# Shaping a minibinder for the ASR3 Myb-like domain

The target is the Myb-like domain of the trihelix transcription factor ASR3 from Arabidopsis thaliana.

Target sequence: RWTRQEILVLIQGKRVAENRVRRGRAAGMALGSGQMEPKWASVSSYCKRHGVNRGPVQCRKRWSNLA

Starting minibinder: NPRRSREGRSPAELERRFDVLMARILRRARRFRRSPLAGSPRALRALQRRLKRLLHRNARYSGFSAREISILEWLINSI

The predicted pose of the binder on its target:
Amino acid sequence: RWTRQEILVLIQGKRVAENRVRRGRAAGMALGSGQMEPKWASVSSYCKRHGVNRGPVQCRKRWSNLA
Amino acid sequence: NPRRSREGRSPAELERRFDVLMARILRRARRFRRSPLAGSPRALRALQRRLKRLLHRNARYSGFSAREISILEWLINSI
């Protein structure tokens, strides 16, 4: 079960991942952006860096219950 | 009442209040998406304002940090 802290890290990770996509578009993301990793892998990496050991599938499922 | 104030700031109570707040936000978002108003930008902004007011009232009594409030505001803006 996701705790309050884990959910807040998830939301922030989603925010960071979305900001990266937007910045990539603004910067003329010709090369890397067309083959960007699934955003849930990026969200999961953010979570793990912040002490939330959740995989991309777990992050996506939890987010689907938020949004 | 000092017990209510102390109870409202315990770690367990913070978890409970967070769960209740999240459920309220999500239920209203789901109801909005199913309503005839789902395509109205004006109605969406009104919902987001109401949800932010709900968040701020809850945060004041629950002791949420400014960072937690900012994260939840971003979530509301993403509806």

All structures and effects on binding described here are computed predictions, not laboratory measurements.

## The contacts of binder helices 2 and 4

Q: Round 1 takes the starting sequence as the working design. What does Arg33Gln/Glu68Trp do to it?

A: The pair is predicted to be severely damaging and is dropped. In the working design, binder Arg33 on helix 2 hydrogen-bonds to the backbone of target Ala67. Binder Glu68 on helix 4 forms a salt bridge with target Arg4 and rests against target Leu8.

The variant cannot be placed reliably on the target, so its contacts are unknown. Replacing an acid with a bulky, neutral ring rules out the salt bridge, a plausible cost, but the shorter, uncharged Gln33 may share the blame.

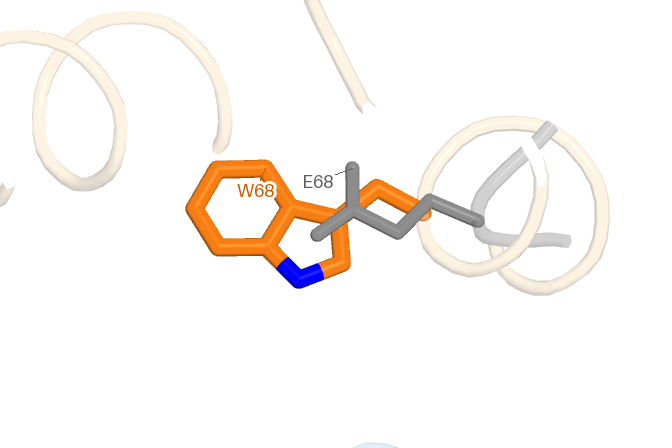
Glu68Trp is shown with the old binder laid onto the new pose, the old side chain gray and the new one orange; target residues, blue in close-ups, are too distant to be drawn here. These views use one predicted model apiece and draw its polar contacts as dashes; the description keeps to bonds found in a majority of the models.

Q: How does Phe18Tyr/Arg67Ser/Trp74Tyr fare in round 2?

A: It ranks far worse and is set aside. Binder Phe18 on helix 2 lies against target Arg4, Ile7 and Leu8, whereas Tyr18 keeps only Leu8. On helix 4, binder Tyr74 retains the tryptophan's contacts with target Ile11, Lys14, Arg15, Glu18 and Trp63, adding hydrogen bonds to Lys14 and Glu18. Binder position 67 only grazes the target before and after.

The pose also shifts, and binder Glu15 and Glu68 lose interactions with target Arg4, although binder Asp19 gains some. The added hydroxyl at position 18 may suit that largely nonpolar patch poorly, but its effect is not isolated.

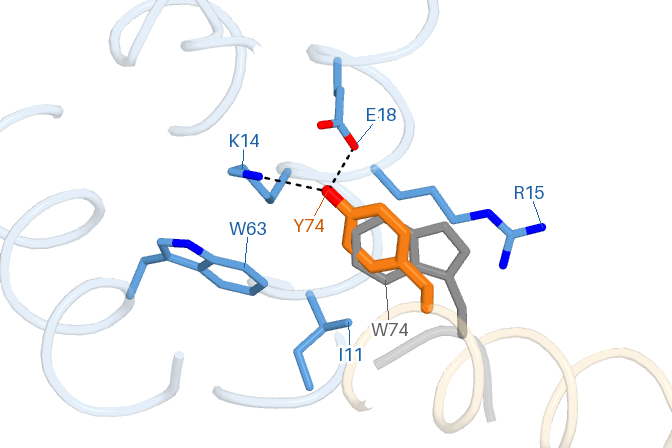
Trp74Tyr is shown with target Ile11, Lys14, Arg15, Glu18 and Trp63.

Q: What follows from Leu14Trp/Trp74Val in round 3?

A: Predicted affinity decreases sharply, so the working design stands. No dependable pose emerges for the variant. A small valine probably cannot cover the broad surface under binder Trp74. Binder Leu14 only brushes target Arg4, but a bulky tryptophan at that helix 2 position could also interfere.

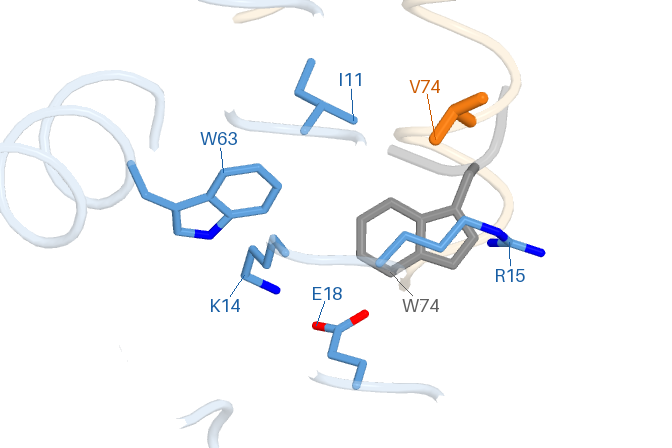
Trp74Val is shown with target Ile11, Lys14, Arg15, Glu18 and Trp63.

## Around target Leu8 and Arg15

Q: Round 4 tries Ser70Glu/Leu72Val, both on helix 4. How does it compare?

A: It ranks about the same and is not carried forward. Binder Ser70 scarcely reaches target Arg15, while the longer, acidic Glu70 forms a salt bridge with it. Shortening binder Leu72 to valine leaves only a faint contact with target Leu8. A gain and a loss may cancel, or both may be minor.

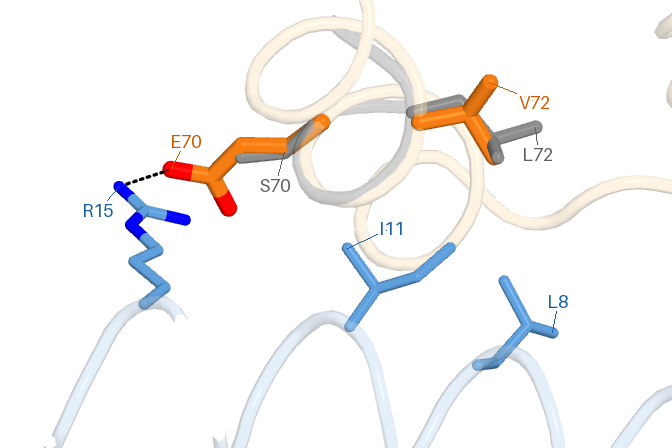
Leu72Val and Ser70Glu appear beside target Leu8, Ile11 and Arg15.

Q: What about Arg4Gly/Ser70Glu/Ile71Thr in round 5?

A: These substitutions are predicted to be tolerated, without benefit, and the working design stays. The binder's own position 4, on helix 1, has no lasting target contact. Binder Glu70 again pairs with target Arg15.

Binder Thr71 keeps the isoleucine's contact with target Ile11 but trades target Leu8 for a hydrogen bond to target Gln12. Binder Trp74 and Leu75 also lose target Trp63, so the new polar contacts may merely offset lost nonpolar ones.

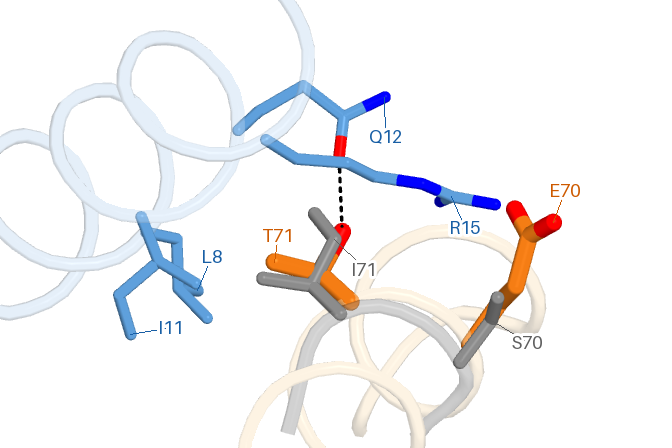
Ile71Thr and Ser70Glu appear beside target Leu8, Ile11, Gln12 and Arg15.

## The target's C-terminal end and the neighboring helix

Q: Where does Leu26Ser/Ile79Leu rank in round 6?

A: It ranks better and becomes the working design. Binder Leu26 on helix 2 leans on target Leu66, whereas Ser26 hydrogen-bonds to the backbone of target Asn65 and Leu66. A smaller side chain may fit more easily against this helix end, where backbone groups are accessible. Binder position 79, in a loop, makes no stable target contact, so position 26 is the likelier contributor, though the two are not tested apart.

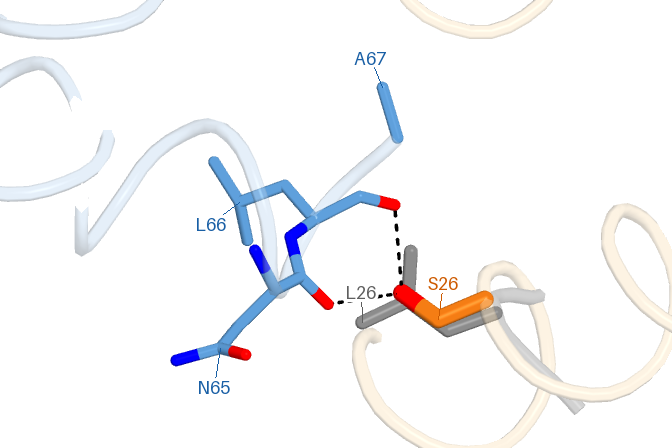
Leu26Ser is drawn with target Asn65, Leu66 and Ala67.

Q: What is the effect of Ser70Gln/Leu72Val/Leu75Trp in round 7?

A: Predicted affinity is essentially unchanged, and none of them is kept. On helix 4, binder Trp75 holds the leucine's contacts with target Ile11 and Trp63 and extends to target Leu66. However, binder Val72 nearly loses target Leu8, and binder Ser26 loses its bond to target Asn65. Binder Gln70, like serine, only skims target Arg15. There appears to be room for a large ring at position 75.

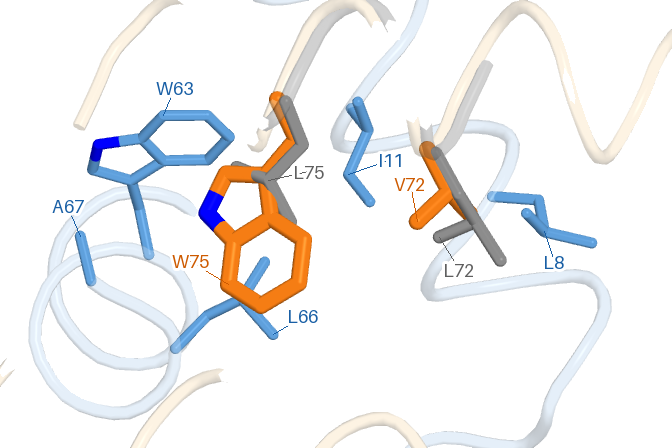
Leu75Trp and Leu72Val are drawn with target Leu8, Ile11, Trp63, Leu66 and Ala67.

Q: How does the working design respond to Ser70Tyr/Ile71Met in round 8?

A: The variant is predicted to bind about equally well and is not adopted. Binder Tyr70 hydrogen-bonds to target Arg15. The flexible Met71 exchanges the isoleucine's contact with target Leu8 for target Gln12 and Arg15, still touching Ile11.

Elsewhere, binder Glu15 gains a salt bridge with target Arg4, but binder Leu72 leaves target Leu8, and binder Arg67 approaches the like charge of target Arg15. These changes plausibly balance.

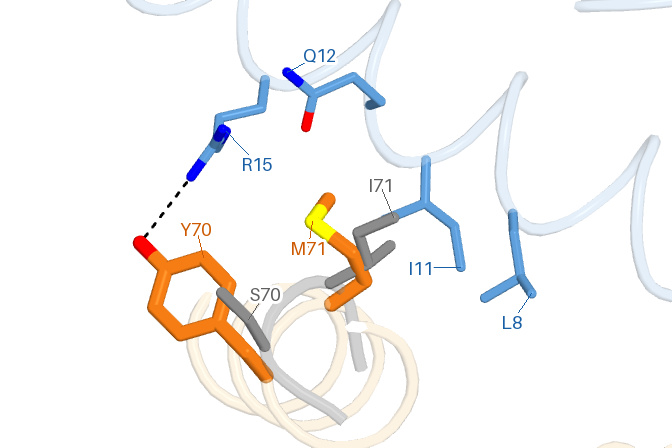
Ile71Met and Ser70Tyr are shown with target Leu8, Ile11, Gln12 and Arg15.

Q: Round 9 brings Arg4Ala/Arg33Lys/Leu75Phe. What happens?

A: Predicted affinity increases slightly, and all three substitutions enter the working design. Binder Phe75 keeps the leucine's contacts with target Ile11 and Trp63 and also reaches target Leu66 and Ala67, a nonpolar surface suited to an aromatic ring. Binder Lys33 preserves the hydrogen bond to the backbone of target Ala67, and binder Ala4 stays out of the interface.

Binder Glu15 gains a salt bridge with target Arg4, while binder Trp74 loses target Trp63 and binder Ser26 loses its bond to target Asn65. The wider reach of Phe75 may help, but it cannot be credited alone.

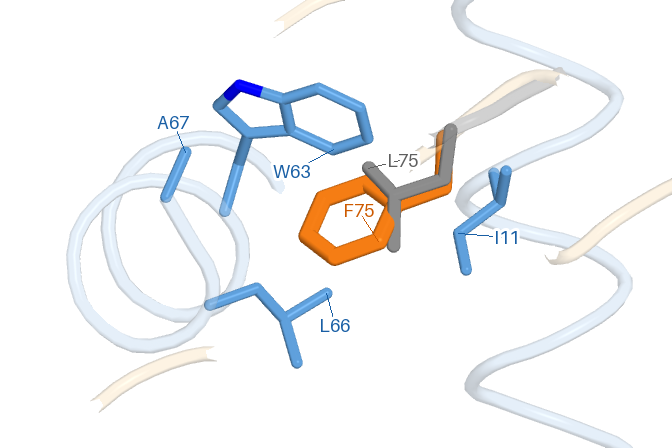
Leu75Phe is shown with target Ile11, Trp63, Leu66 and Ala67.

Q: What does Ser26Ala/Lys33Arg do in round 10?

A: The pair ranks about level with the working design, which is retained. Binder Ala26 lacks the serine's hydrogen bond to the backbone of target Leu66 and only brushes that residue and Asn65. Binder Arg33 bonds to target Ala67 just as lysine does. This suggests that small size matters more than the hydroxyl at position 26, and that either long, basic residue serves at 33.

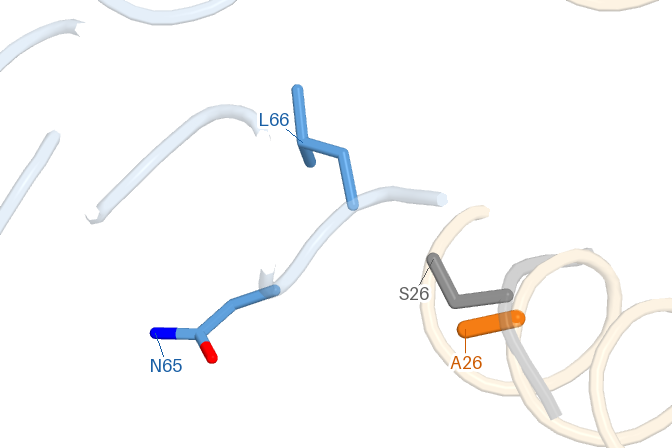
Ser26Ala appears beside target Asn65 and Leu66.

Q: How does Arg30His/Ser70Asp fare in round 11?

A: The variant is expected to be a slightly stronger binder and becomes the working design. On helix 2, binder His30 keeps the arginine's hydrogen bond to the backbone of target Asn65, but rests against target Ala67 instead of Asn65. Binder Asp70 forms a salt bridge with target Arg15, where serine has no consistent contact.

Glutamate makes the same bridge in rounds 4 and 5 without a net gain. The benefit could therefore come from the shorter acid, the histidine or the different surrounding sequence.

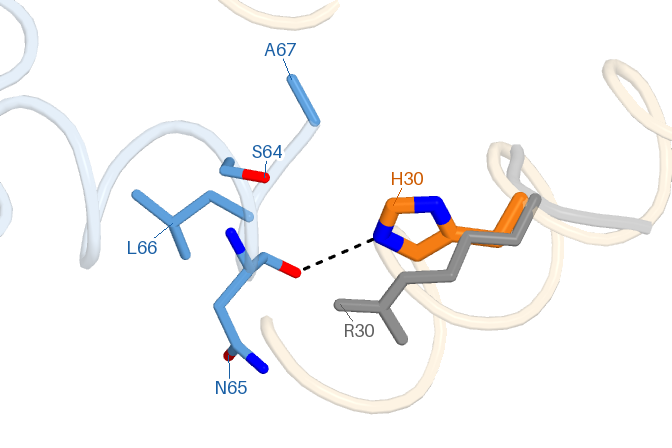
Arg30His appears beside target Ser64, Asn65, Leu66 and Ala67.

## The nonpolar face of binder helix 4

Q: What comes of Asn58His/Ile71Thr in round 12?

A: Predicted affinity holds steady, and the working design is unchanged. Binder position 58 on helix 3 does not engage the target with either residue. Binder Thr71 here retains the isoleucine's contacts with target Leu8 and Ile11, perhaps because it branches similarly and still offers a methyl group.

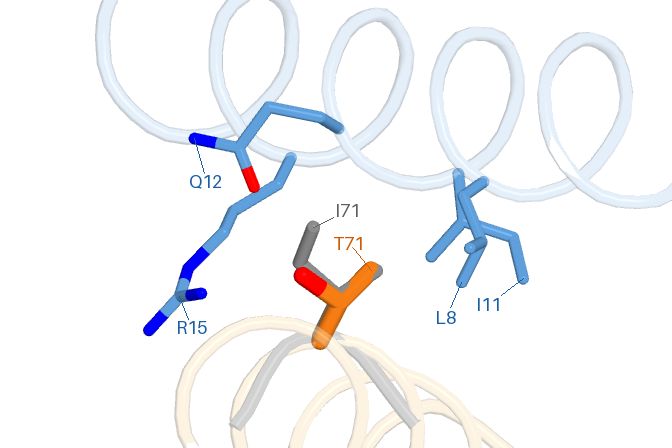
Ile71Thr is drawn with target Leu8, Ile11, Gln12 and Arg15.

Q: Round 13 tests Arg42Ala/Trp74Tyr/Phe75Leu. Where does it rank?

A: It ranks about the same and is not kept. Binder position 42 on helix 3 lies outside the interface. Binder Tyr74 covers much the same surface as tryptophan, touches target Trp63 and hydrogen-bonds to target Glu18. Binder Leu75 gives up target Leu66 and Ala67.

Tyrosine thus seems acceptable at 74, which points toward the other substitutions, especially Phe18Tyr, as the trouble in round 2.

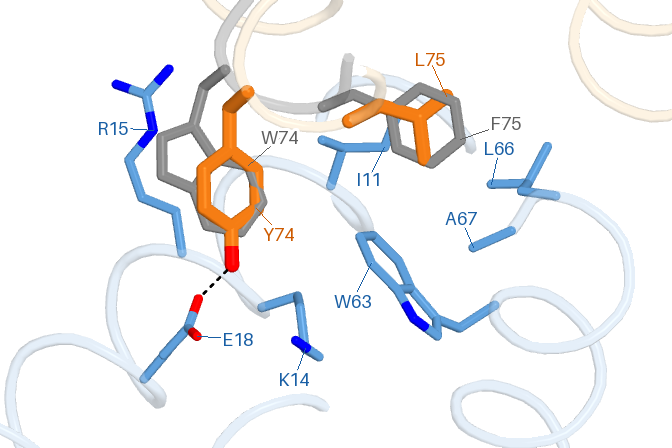
Trp74Tyr and Phe75Leu are drawn with target Ile11, Lys14, Arg15, Glu18, Trp63, Leu66 and Ala67.

Q: What is the effect of Leu72Ile/Phe75Val in round 14?

A: This variant is predicted to bind worse and is discarded. Binder Ile72 loses the leucine's contact with target Leu8. Binder Val75 still meets target Ile11 and Trp63 but falls short of Leu66 and Ala67.

Leucine at 75 has those same partners in round 13 without a net penalty, so that loss alone does not explain the result. Valine's smaller size may matter, as may placing two beta-branched residues, which favor helices less than leucine does, in helix 4.

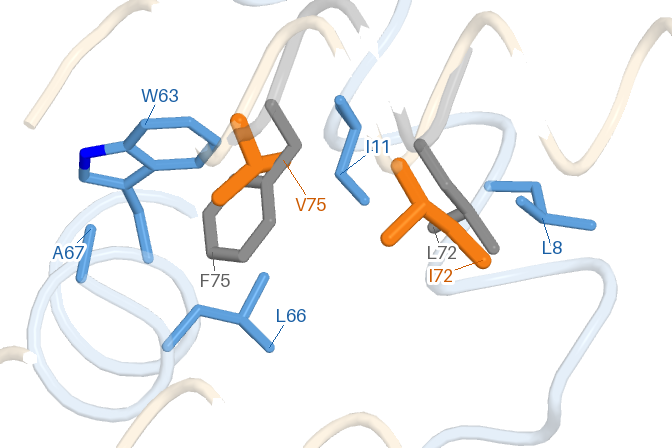
Phe75Val and Leu72Ile are shown with target Leu8, Ile11, Trp63, Leu66 and Ala67.

## The whole interface

The best design overall is the one from round 11, which ranks far better than the start. It carries Arg4Ala/Leu26Ser/Arg30His/Arg33Lys/Ser70Asp/Leu75Phe/Ile79Leu.

Final sequence: NPRASREGRSPAELERRFDVLMARISRRAHRFKRSPLAGSPRALRALQRRLKRLLHRNARYSGFSAREIDILEWFINSL

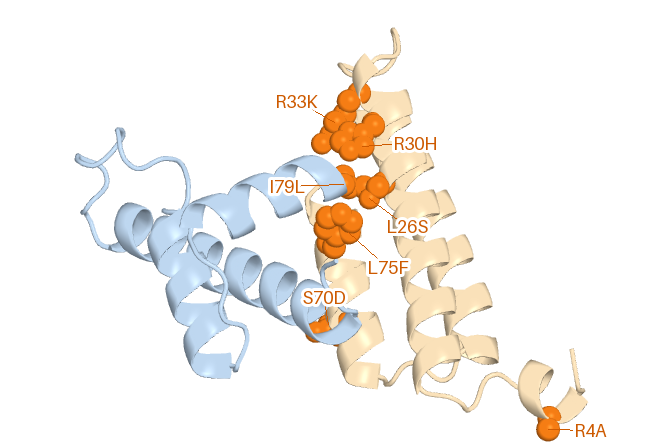
The final complex is shown with the target pale blue, the binder pale orange and the side chains that differ from the start as orange spheres.

The predictions favor a nonpolar center, with binder Phe18, Ile71, Leu72 and Phe75 covering target Ile7, Leu8, Ile11, Trp63 and Leu66, and an aromatic ring at binder position 74 alongside. In the combinations tried, position 75 accepts leucine, phenylalanine or tryptophan, 71 accepts threonine or methionine, and 72 accepts valine.

Around that center they favor acids facing the target's arginines: binder Glu15 and Glu68 at target Arg4 and, less decisively, binder Asp70 at target Arg15. At the target's C-terminal end, they favor a small residue at binder position 26 and side chains that hydrogen-bond to the target backbone, such as histidine at 30 and lysine or arginine at 33.

The substitutions to avoid, each seen only in combination, are chiefly Glu68Trp, Phe18Tyr, Trp74Val and the pair Leu72Ile/Phe75Val, with Arg33Gln and Leu14Trp also suspect. An extra hydrogen bond or salt bridge often leaves predicted affinity unchanged, particularly when nonpolar contact is lost along with it.